# A Nanobody Against Pantetheine-Phosphate Adenylyltransferase

## The target and its site

The target was pantetheine-phosphate adenylyltransferase from Bacillaceae, an enzyme that catalyzes a late step in the making of coenzyme A. The chain used here may be only one domain of it.

Target sequence: MKAIYPGSFDPITNGHIDIINRASEFFNEILVAGLVNSKKQYLFSTEERRQLIEQSFKDNKKVKVDTFEGLLVDYMKEHNYRAIIKGLRTVTD

The binder was a nanobody, a single antibody domain that recognizes its partner mainly through three loops, CDR1, CDR2 and CDR3.

Starting nanobody: QVQLVESGGGLVQPGGSLRLSCAASGFISNILFSYWVRQAPGKGPEWLSHMRRDSNTGKYTDSVKGRFTISRDNAKNTLYLQMNSLKPDDTAVYYCVAFVVGRRARYYWGQGTQVTVSS

Predicted starting complex, target first:
């Protein structure tokens, strides 16, 4: 089963890293999805944020990284994701 | 493990300058990014500036651009923040932060150093 973890990740934090690594024990794949809002100023560029996420999970083959603009629901339909990792809990479902 | 120790904070008048230092020790070859982060009373952390290990160029948030300069002395394993034209709004605890990779990536934080800008 695949799941998505959306966020701005400006930057990704130790809390994010811990939650995603723990969640990878329950899913076959986790997509860490960086949301891009063109009206928002970020400390880190989209590429820098992507690099931080990629480096955070380089030793976890279940974690994939992408960035997107637009509605999360549309992205999930297009890429066939049905599960969202919510909050700090990895077993709420 | 990486240890980070900040120094150089203190009381300074508006318009003044301070230079913060961050001495790094431990498995420092695994640091990919080094940061300065500040936290004012009652506010969340503000990520001010960073350097990549493989670059001599610093990046800055708009609130400090042109006033603050991040630099690094690789021979001394020390990160610096030169702070000029200080304002009362710059009053905060300033932290050195390192993004360290290994089996699992993690941020390591120093203890922080207090900077107070007041007449």

Residues are numbered sequentially along each chain, not by an antibody scheme.

The site on the target combined helix and loop. The helices offered N14, I17, D18, E48, Q51, L52, Q55 and S56; the loops offered P11, T13, L43, F44, K58, D59, V91, T92 and D93. It was therefore a mixed surface, with greasy side chains such as L52 and F44 lying among polar ones and several acids. Every structure and every binding outcome below was computed from predicted interfaces; none has been measured.

Each mutant was compared with the running best, which at first was the starting nanobody. For that design the modelling gave no placement on the target that could be trusted, so its contacts could not be described.

## CDR3 and CDR1 in the starting nanobody

After F99->Y, in CDR3, the binder was predicted to hold on to the target more loosely than the running best did. The change kept an aromatic ring and added a hydroxyl group. Neither version had a reliable modelled placement, so the contacts cannot say why the hydroxyl was unwelcome. F99 stayed.

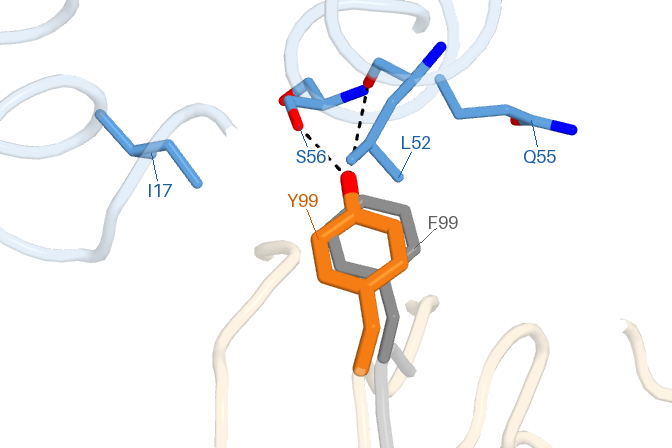
The F99->Y change in CDR3, with the old side chain in gray, the new one in orange and the target's I17, L52, Q55 and S56 in blue. The close-ups each come from a single predicted structure, whose polar contacts are dashed; some don't hold up in repeat predictions, and the text doesn't count them.

On the matter of Y35->R, in CDR1, predicted binding suffered. A neutral aromatic side chain gave way to a long, positively charged one. Here too there was no dependable placement before or after, and the reason stays open. Y35 was retained.

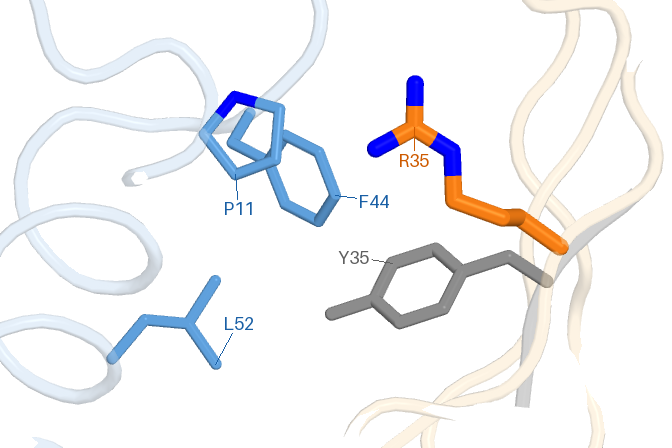
The Y35->R change in CDR1, shown with the target's P11, F44 and L52.

The G102->I change, in CDR3, seemed to hurt, according to the prediction. Glycine has no side chain, whereas isoleucine is bulky and greasy. With no trusted contacts on either side of the comparison, nothing at the interface could be blamed. The running best was still the starting nanobody.

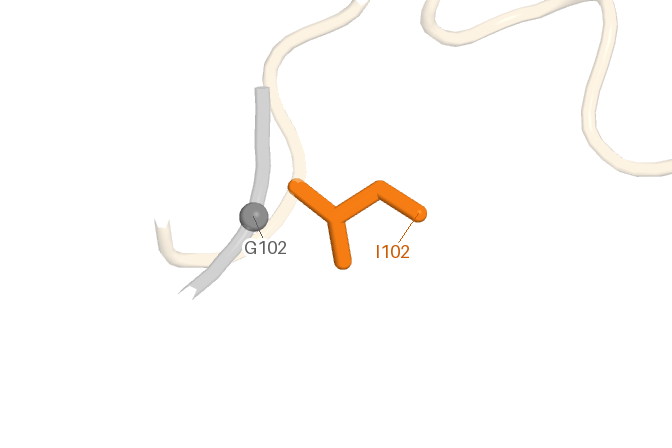
The G102->I change in CDR3, where no target residue lies close enough to be drawn.

## CDR1 and CDR2 together

The next mutant, carrying F33->Y in CDR1 and K59->Y in CDR2, was built from the running best. Toward the target, it was predicted to be the stronger binder. A trustworthy placement now appeared. Y33 made a hydrogen bond to the target's Q51 and lay against L52, while Y59 made only slight contact with E48. Tyrosine can offer both a ring and a polar group, which plausibly suits a spot where a greasy residue neighbors a polar one. Because the two changes came together, neither can be given the credit. Both were carried forward.

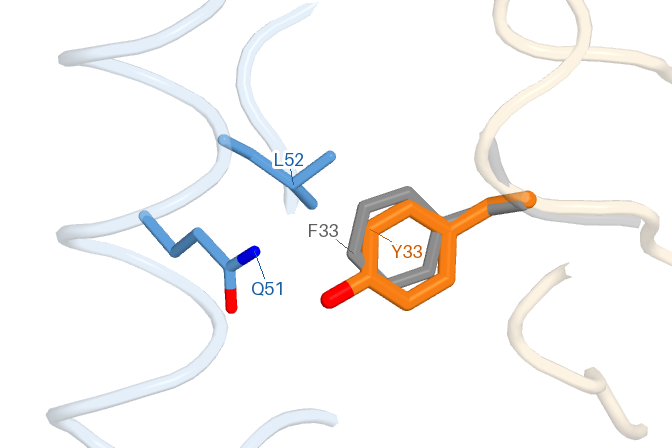
The F33->Y change in CDR1, shown with the target's Q51 and L52.

After Y59->R in CDR2 and F99->G in CDR3, the binder was predicted to hold on to the target far more loosely than the running best did. Y59 had been in light contact with E48, and F99 had rested against L52, Q55 and S56. The double mutant had no reliable placement, so both sets of contacts were gone. Glycine has no side chain with which to replace the phenylalanine's contacts, which may account for part of the loss, but the pair does not show how much each change contributed. Y59 and F99 were kept.

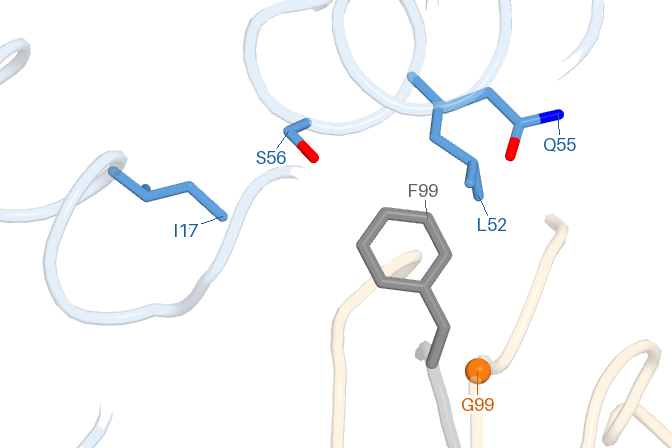
The F99->G change in CDR3, shown with the target's I17, L52, Q55 and S56.

## Along CDR3

On the matter of R103->H, predicted binding was essentially unaffected. R103 had only grazed the target's D59, and H103 did the same. So slight a contact probably leaves little to gain or lose. The running best was left as it was, with R103.

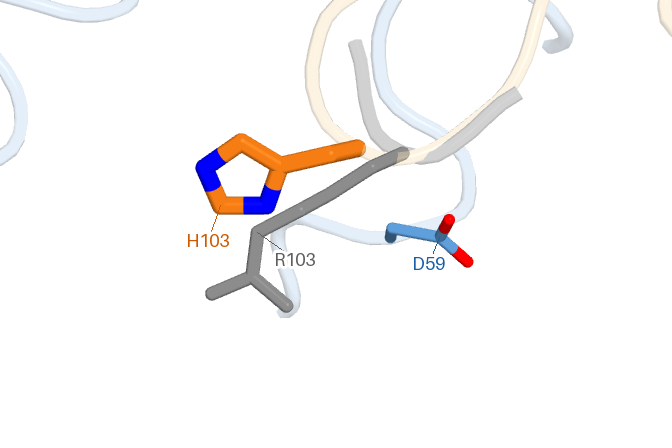
The R103->H change in CDR3, shown with the target's D59.

The paired A105->G and R106->F changes seemed to hurt, and badly, in the computed comparison. In the running best, A105 sat against the target's S56, while R106 lay against N14 and formed a salt bridge with D18. Neither contact survived in a placement that could be trusted. Phenylalanine carries no charge and cannot form a salt bridge with D18, a likely part of the cost, though the pairing leaves the share of each change unknown. A105 and R106 stayed.

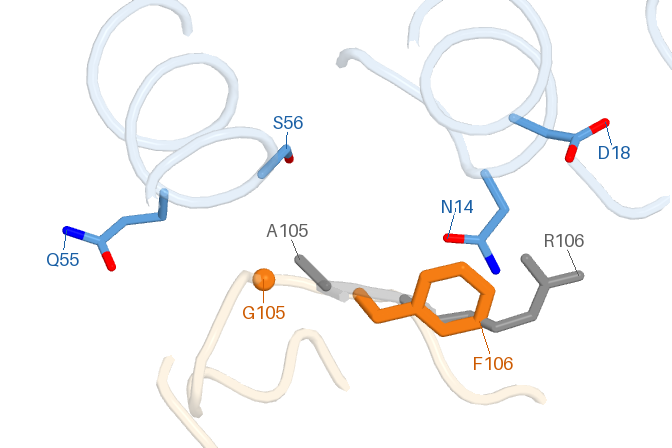
The A105->G and R106->F changes in CDR3, shown with the target's N14, D18, Q55 and S56.

The F99->I variant was built from the running best. Toward the target, it was predicted to be by far the weaker binder. This change stood alone, so it tested position 99 directly. F99 had covered L52, Q55 and S56; with I99, the model no longer gave a dependable placement. Isoleucine is greasy too, but it is smaller and has no aromatic ring, which suggests that greasiness alone was not enough here. F99 remained.

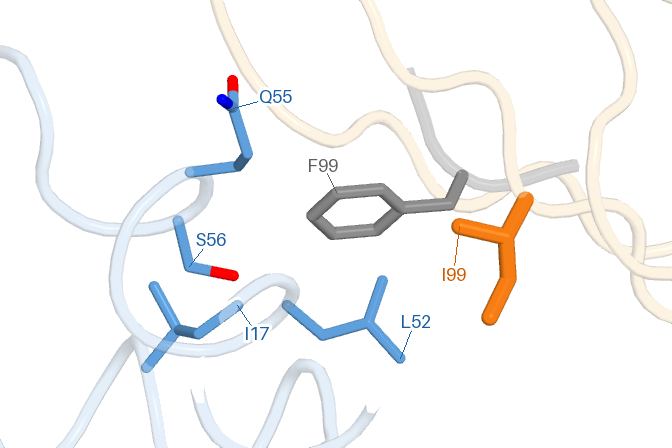
The F99->I change in CDR3, shown with the target's I17, L52, Q55 and S56.

After Y107->T, the binder was predicted to hold on to the target far more tightly than the running best did. Y107 had lain against I12, T13 and N14, with its side chain hydrogen-bonded to the backbone of I12 and its own backbone hydrogen-bonded to N14. T107 gave up the contacts with I12 and T13, kept the backbone hydrogen bond to N14 and made another hydrogen bond to that residue. Elsewhere, the binder's Y35 now met the target's P11, W47 met T13 and H50 met L43, while L32 lost Q55, W47 lost F44 and A105 was left only grazing S56. The smaller threonine may have allowed the neighboring parts of the binder to settle differently. T107 was carried forward.

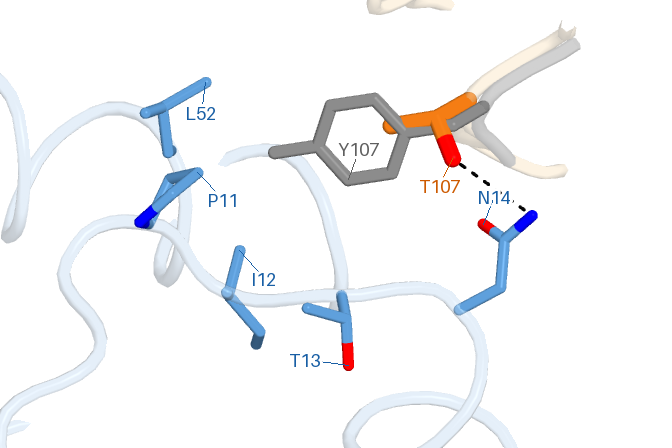
The Y107->T change in CDR3, shown with the target's P11, I12, T13, N14 and L52.

On the matter of A105->Y, predicted binding suffered severely. A105 had made light contact with I17, Q55 and S56. Y105 left no trustworthy placement at all. Tyrosine is far larger than alanine, and its bulk may not have fitted where the small side chain had been. A105 stayed.

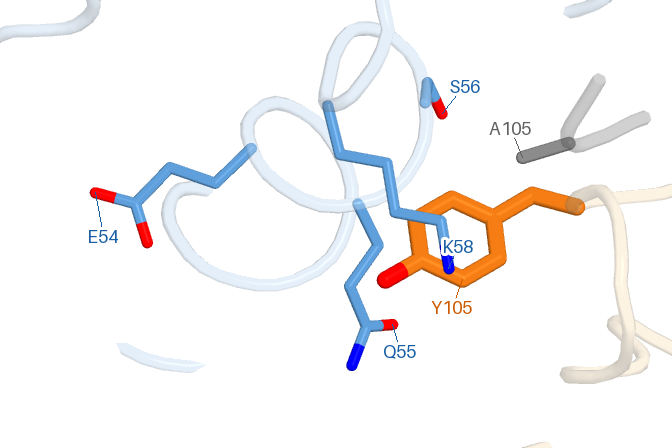
The A105->Y change in CDR3, shown with the target's E54, Q55, S56 and K58.

## Position 33 of CDR1 and position 105 of CDR3

The Y33->W change seemed to hurt, and by a wide margin, in the prediction. Y33 had rested against the target's F44, E48 and L52 and hydrogen-bonded to Q51. W33 kept only L52. Some contacts appeared elsewhere, L32 with Q55, W47 with L43 and A105 with S56, but they did not make up the difference. Tryptophan is aromatic but lacks tyrosine's hydroxyl, so a ring alone probably did not meet the needs of this spot. Y33 was kept.

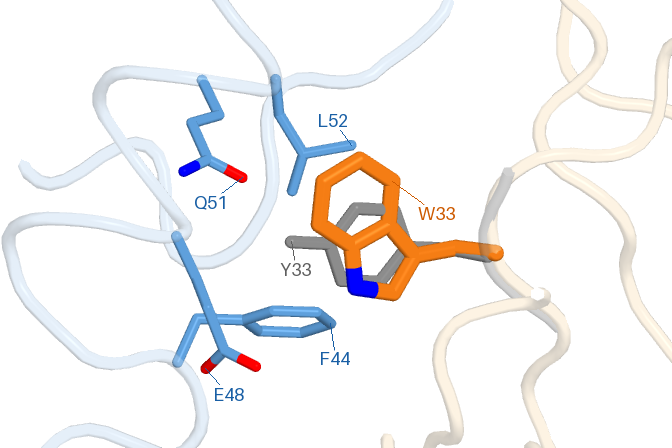
The Y33->W change in CDR1, shown with the target's F44, E48, Q51 and L52.

The A105->T variant was built from the running best. Toward the target, it was predicted to be the stronger binder. A105 had only grazed I17, Q55 and S56; T105 lay firmly against Q55 and S56, though the touch on I17 was gone. The binder's P45, in the framework, also gained contact with V91. Threonine is slightly larger than alanine and carries a polar group, a reasonable match for two polar neighbors. T105 joined the running best.

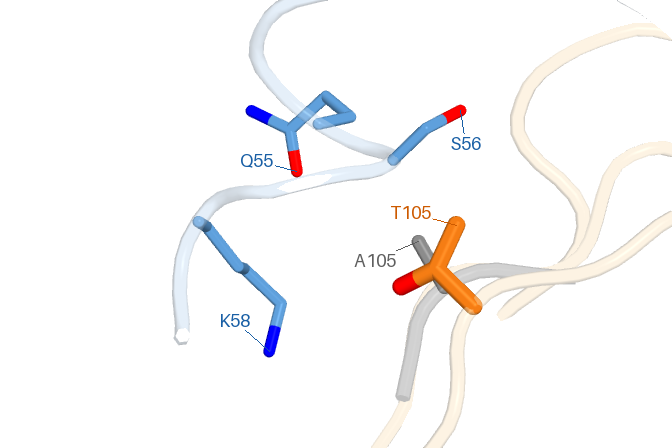
The A105->T change in CDR3, shown with the target's Q55, S56 and K58.

## Charged positions, and CDR1 and CDR3 again

After R52->Y in CDR2 and R104->G in CDR3, the binder was predicted to hold on to the target far more loosely than the running best did. R52 had lain against E48 and formed a salt bridge with it, while R104 had made slight contact with D18. No reliable placement remained. Losing a positive charge opposite E48 is a plausible cause, but the two changes were not separated. Both arginines stayed.

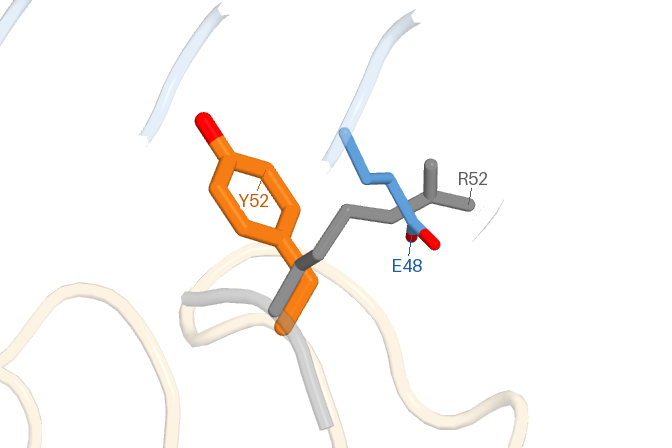
The R52->Y change in CDR2, shown with the target's E48.

On the matter of Y33->N, predicted binding suffered heavily. The tyrosine's contacts with F44, E48 and L52, and its hydrogen bond to Q51, had no trusted counterpart in the mutant. Asparagine is polar but small and has no ring, so polarity alone was probably insufficient. Y33 remained.

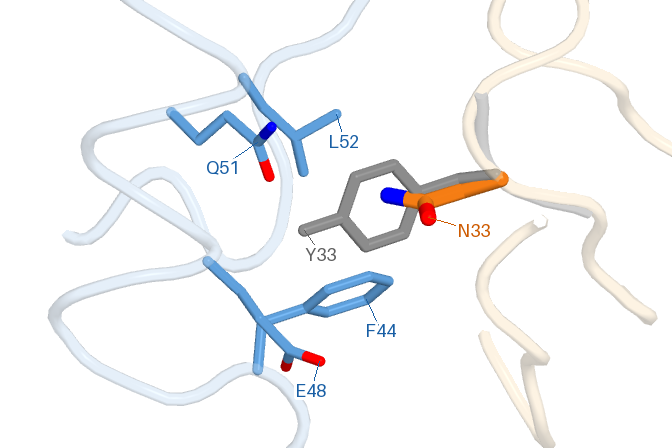
The Y33->N change in CDR1, with the variant laid onto the earlier design's placement and the target's F44, E48, Q51 and L52 drawn.

The R106->K change seemed to hurt, again by a large predicted margin. R106 had lain against N14 and formed salt bridges with D18 and D93. K106 kept the positive charge yet only brushed N14, and P45 lost its contact with V91. Arginine's larger charged group may be better suited to engaging both acids. R106 stayed.

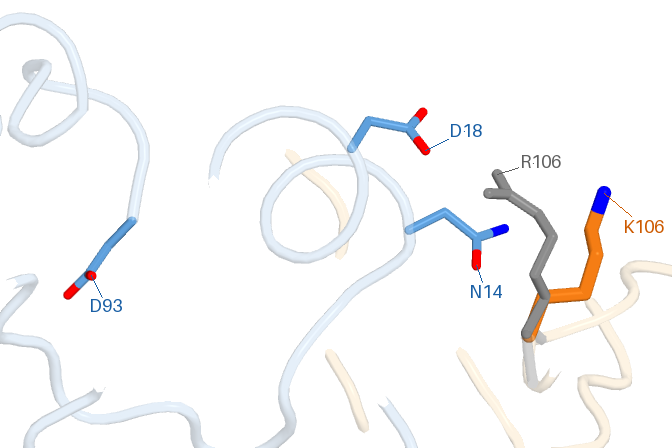
The R106->K change in CDR3, shown with the target's N14, D18 and D93.

The G102->P variant was built from the running best. Toward the target, it was predicted to be by far the weaker binder. The backbone of G102 had hydrogen-bonded to K58, and P102 had no dependable placement in which to do so. Proline is bulkier and more rigid than glycine, which may have disturbed the loop. G102 was kept.

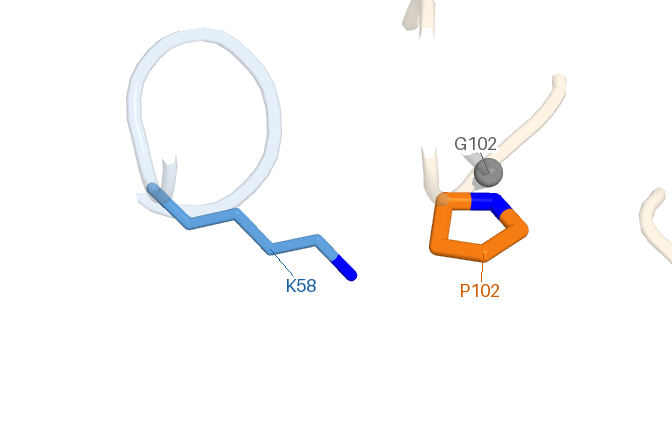
The G102->P change in CDR3, shown with the target's K58.

## The whole interface

The overall best was the mutant that added T105 to Y33, Y59 and T107. It was predicted to bind far better than the starting nanobody, with a placement the model supported confidently.

Final nanobody: QVQLVESGGGLVQPGGSLRLSCAASGFISNILYSYWVRQAPGKGPEWLSHMRRDSNTGYYTDSVKGRFTISRDNAKNTLYLQMNSLKPDDTAVYYCVAFVVGRRTRTYWGQGTQVTVSS

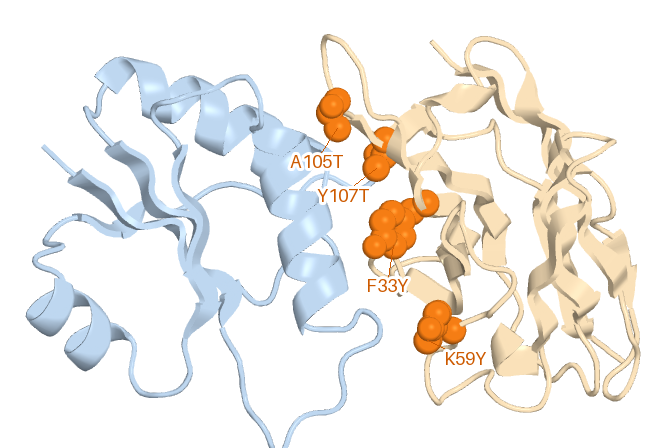
The whole final complex, with the target in pale blue, the binder in pale orange and the side chains that differ from the start as orange spheres.

## What this target wants from a binder

The predictions favor a tyrosine at position 33, where it meets F44, E48, L52 and Q51. Tryptophan and asparagine each did far worse there; the advantage over phenylalanine is less certain, because K59->Y came with it. At position 99, phenylalanine beat tyrosine and isoleucine, so a plain aromatic ring is favored against L52 and Q55. Glycine also failed there, but only alongside another change.

The acids call for arginine. R106 reaches D18 and D93, and lysine was no substitute. R52 pairs with E48, although its removal was tested only together with that of R104. Position 105 favors a small, polar threonine beside Q55 and S56, and a bulky tyrosine is best avoided. Threonine is also favored over tyrosine at 107, next to N14. Position 102 should stay glycine, since isoleucine and proline were both predicted to weaken binding.

Other positions are less settled. Arginine at 35 did worse, but only in the starting nanobody; R103 and histidine were interchangeable; and the contacts of P45, W47, H50, V101 and W109 were never tested by changing those residues.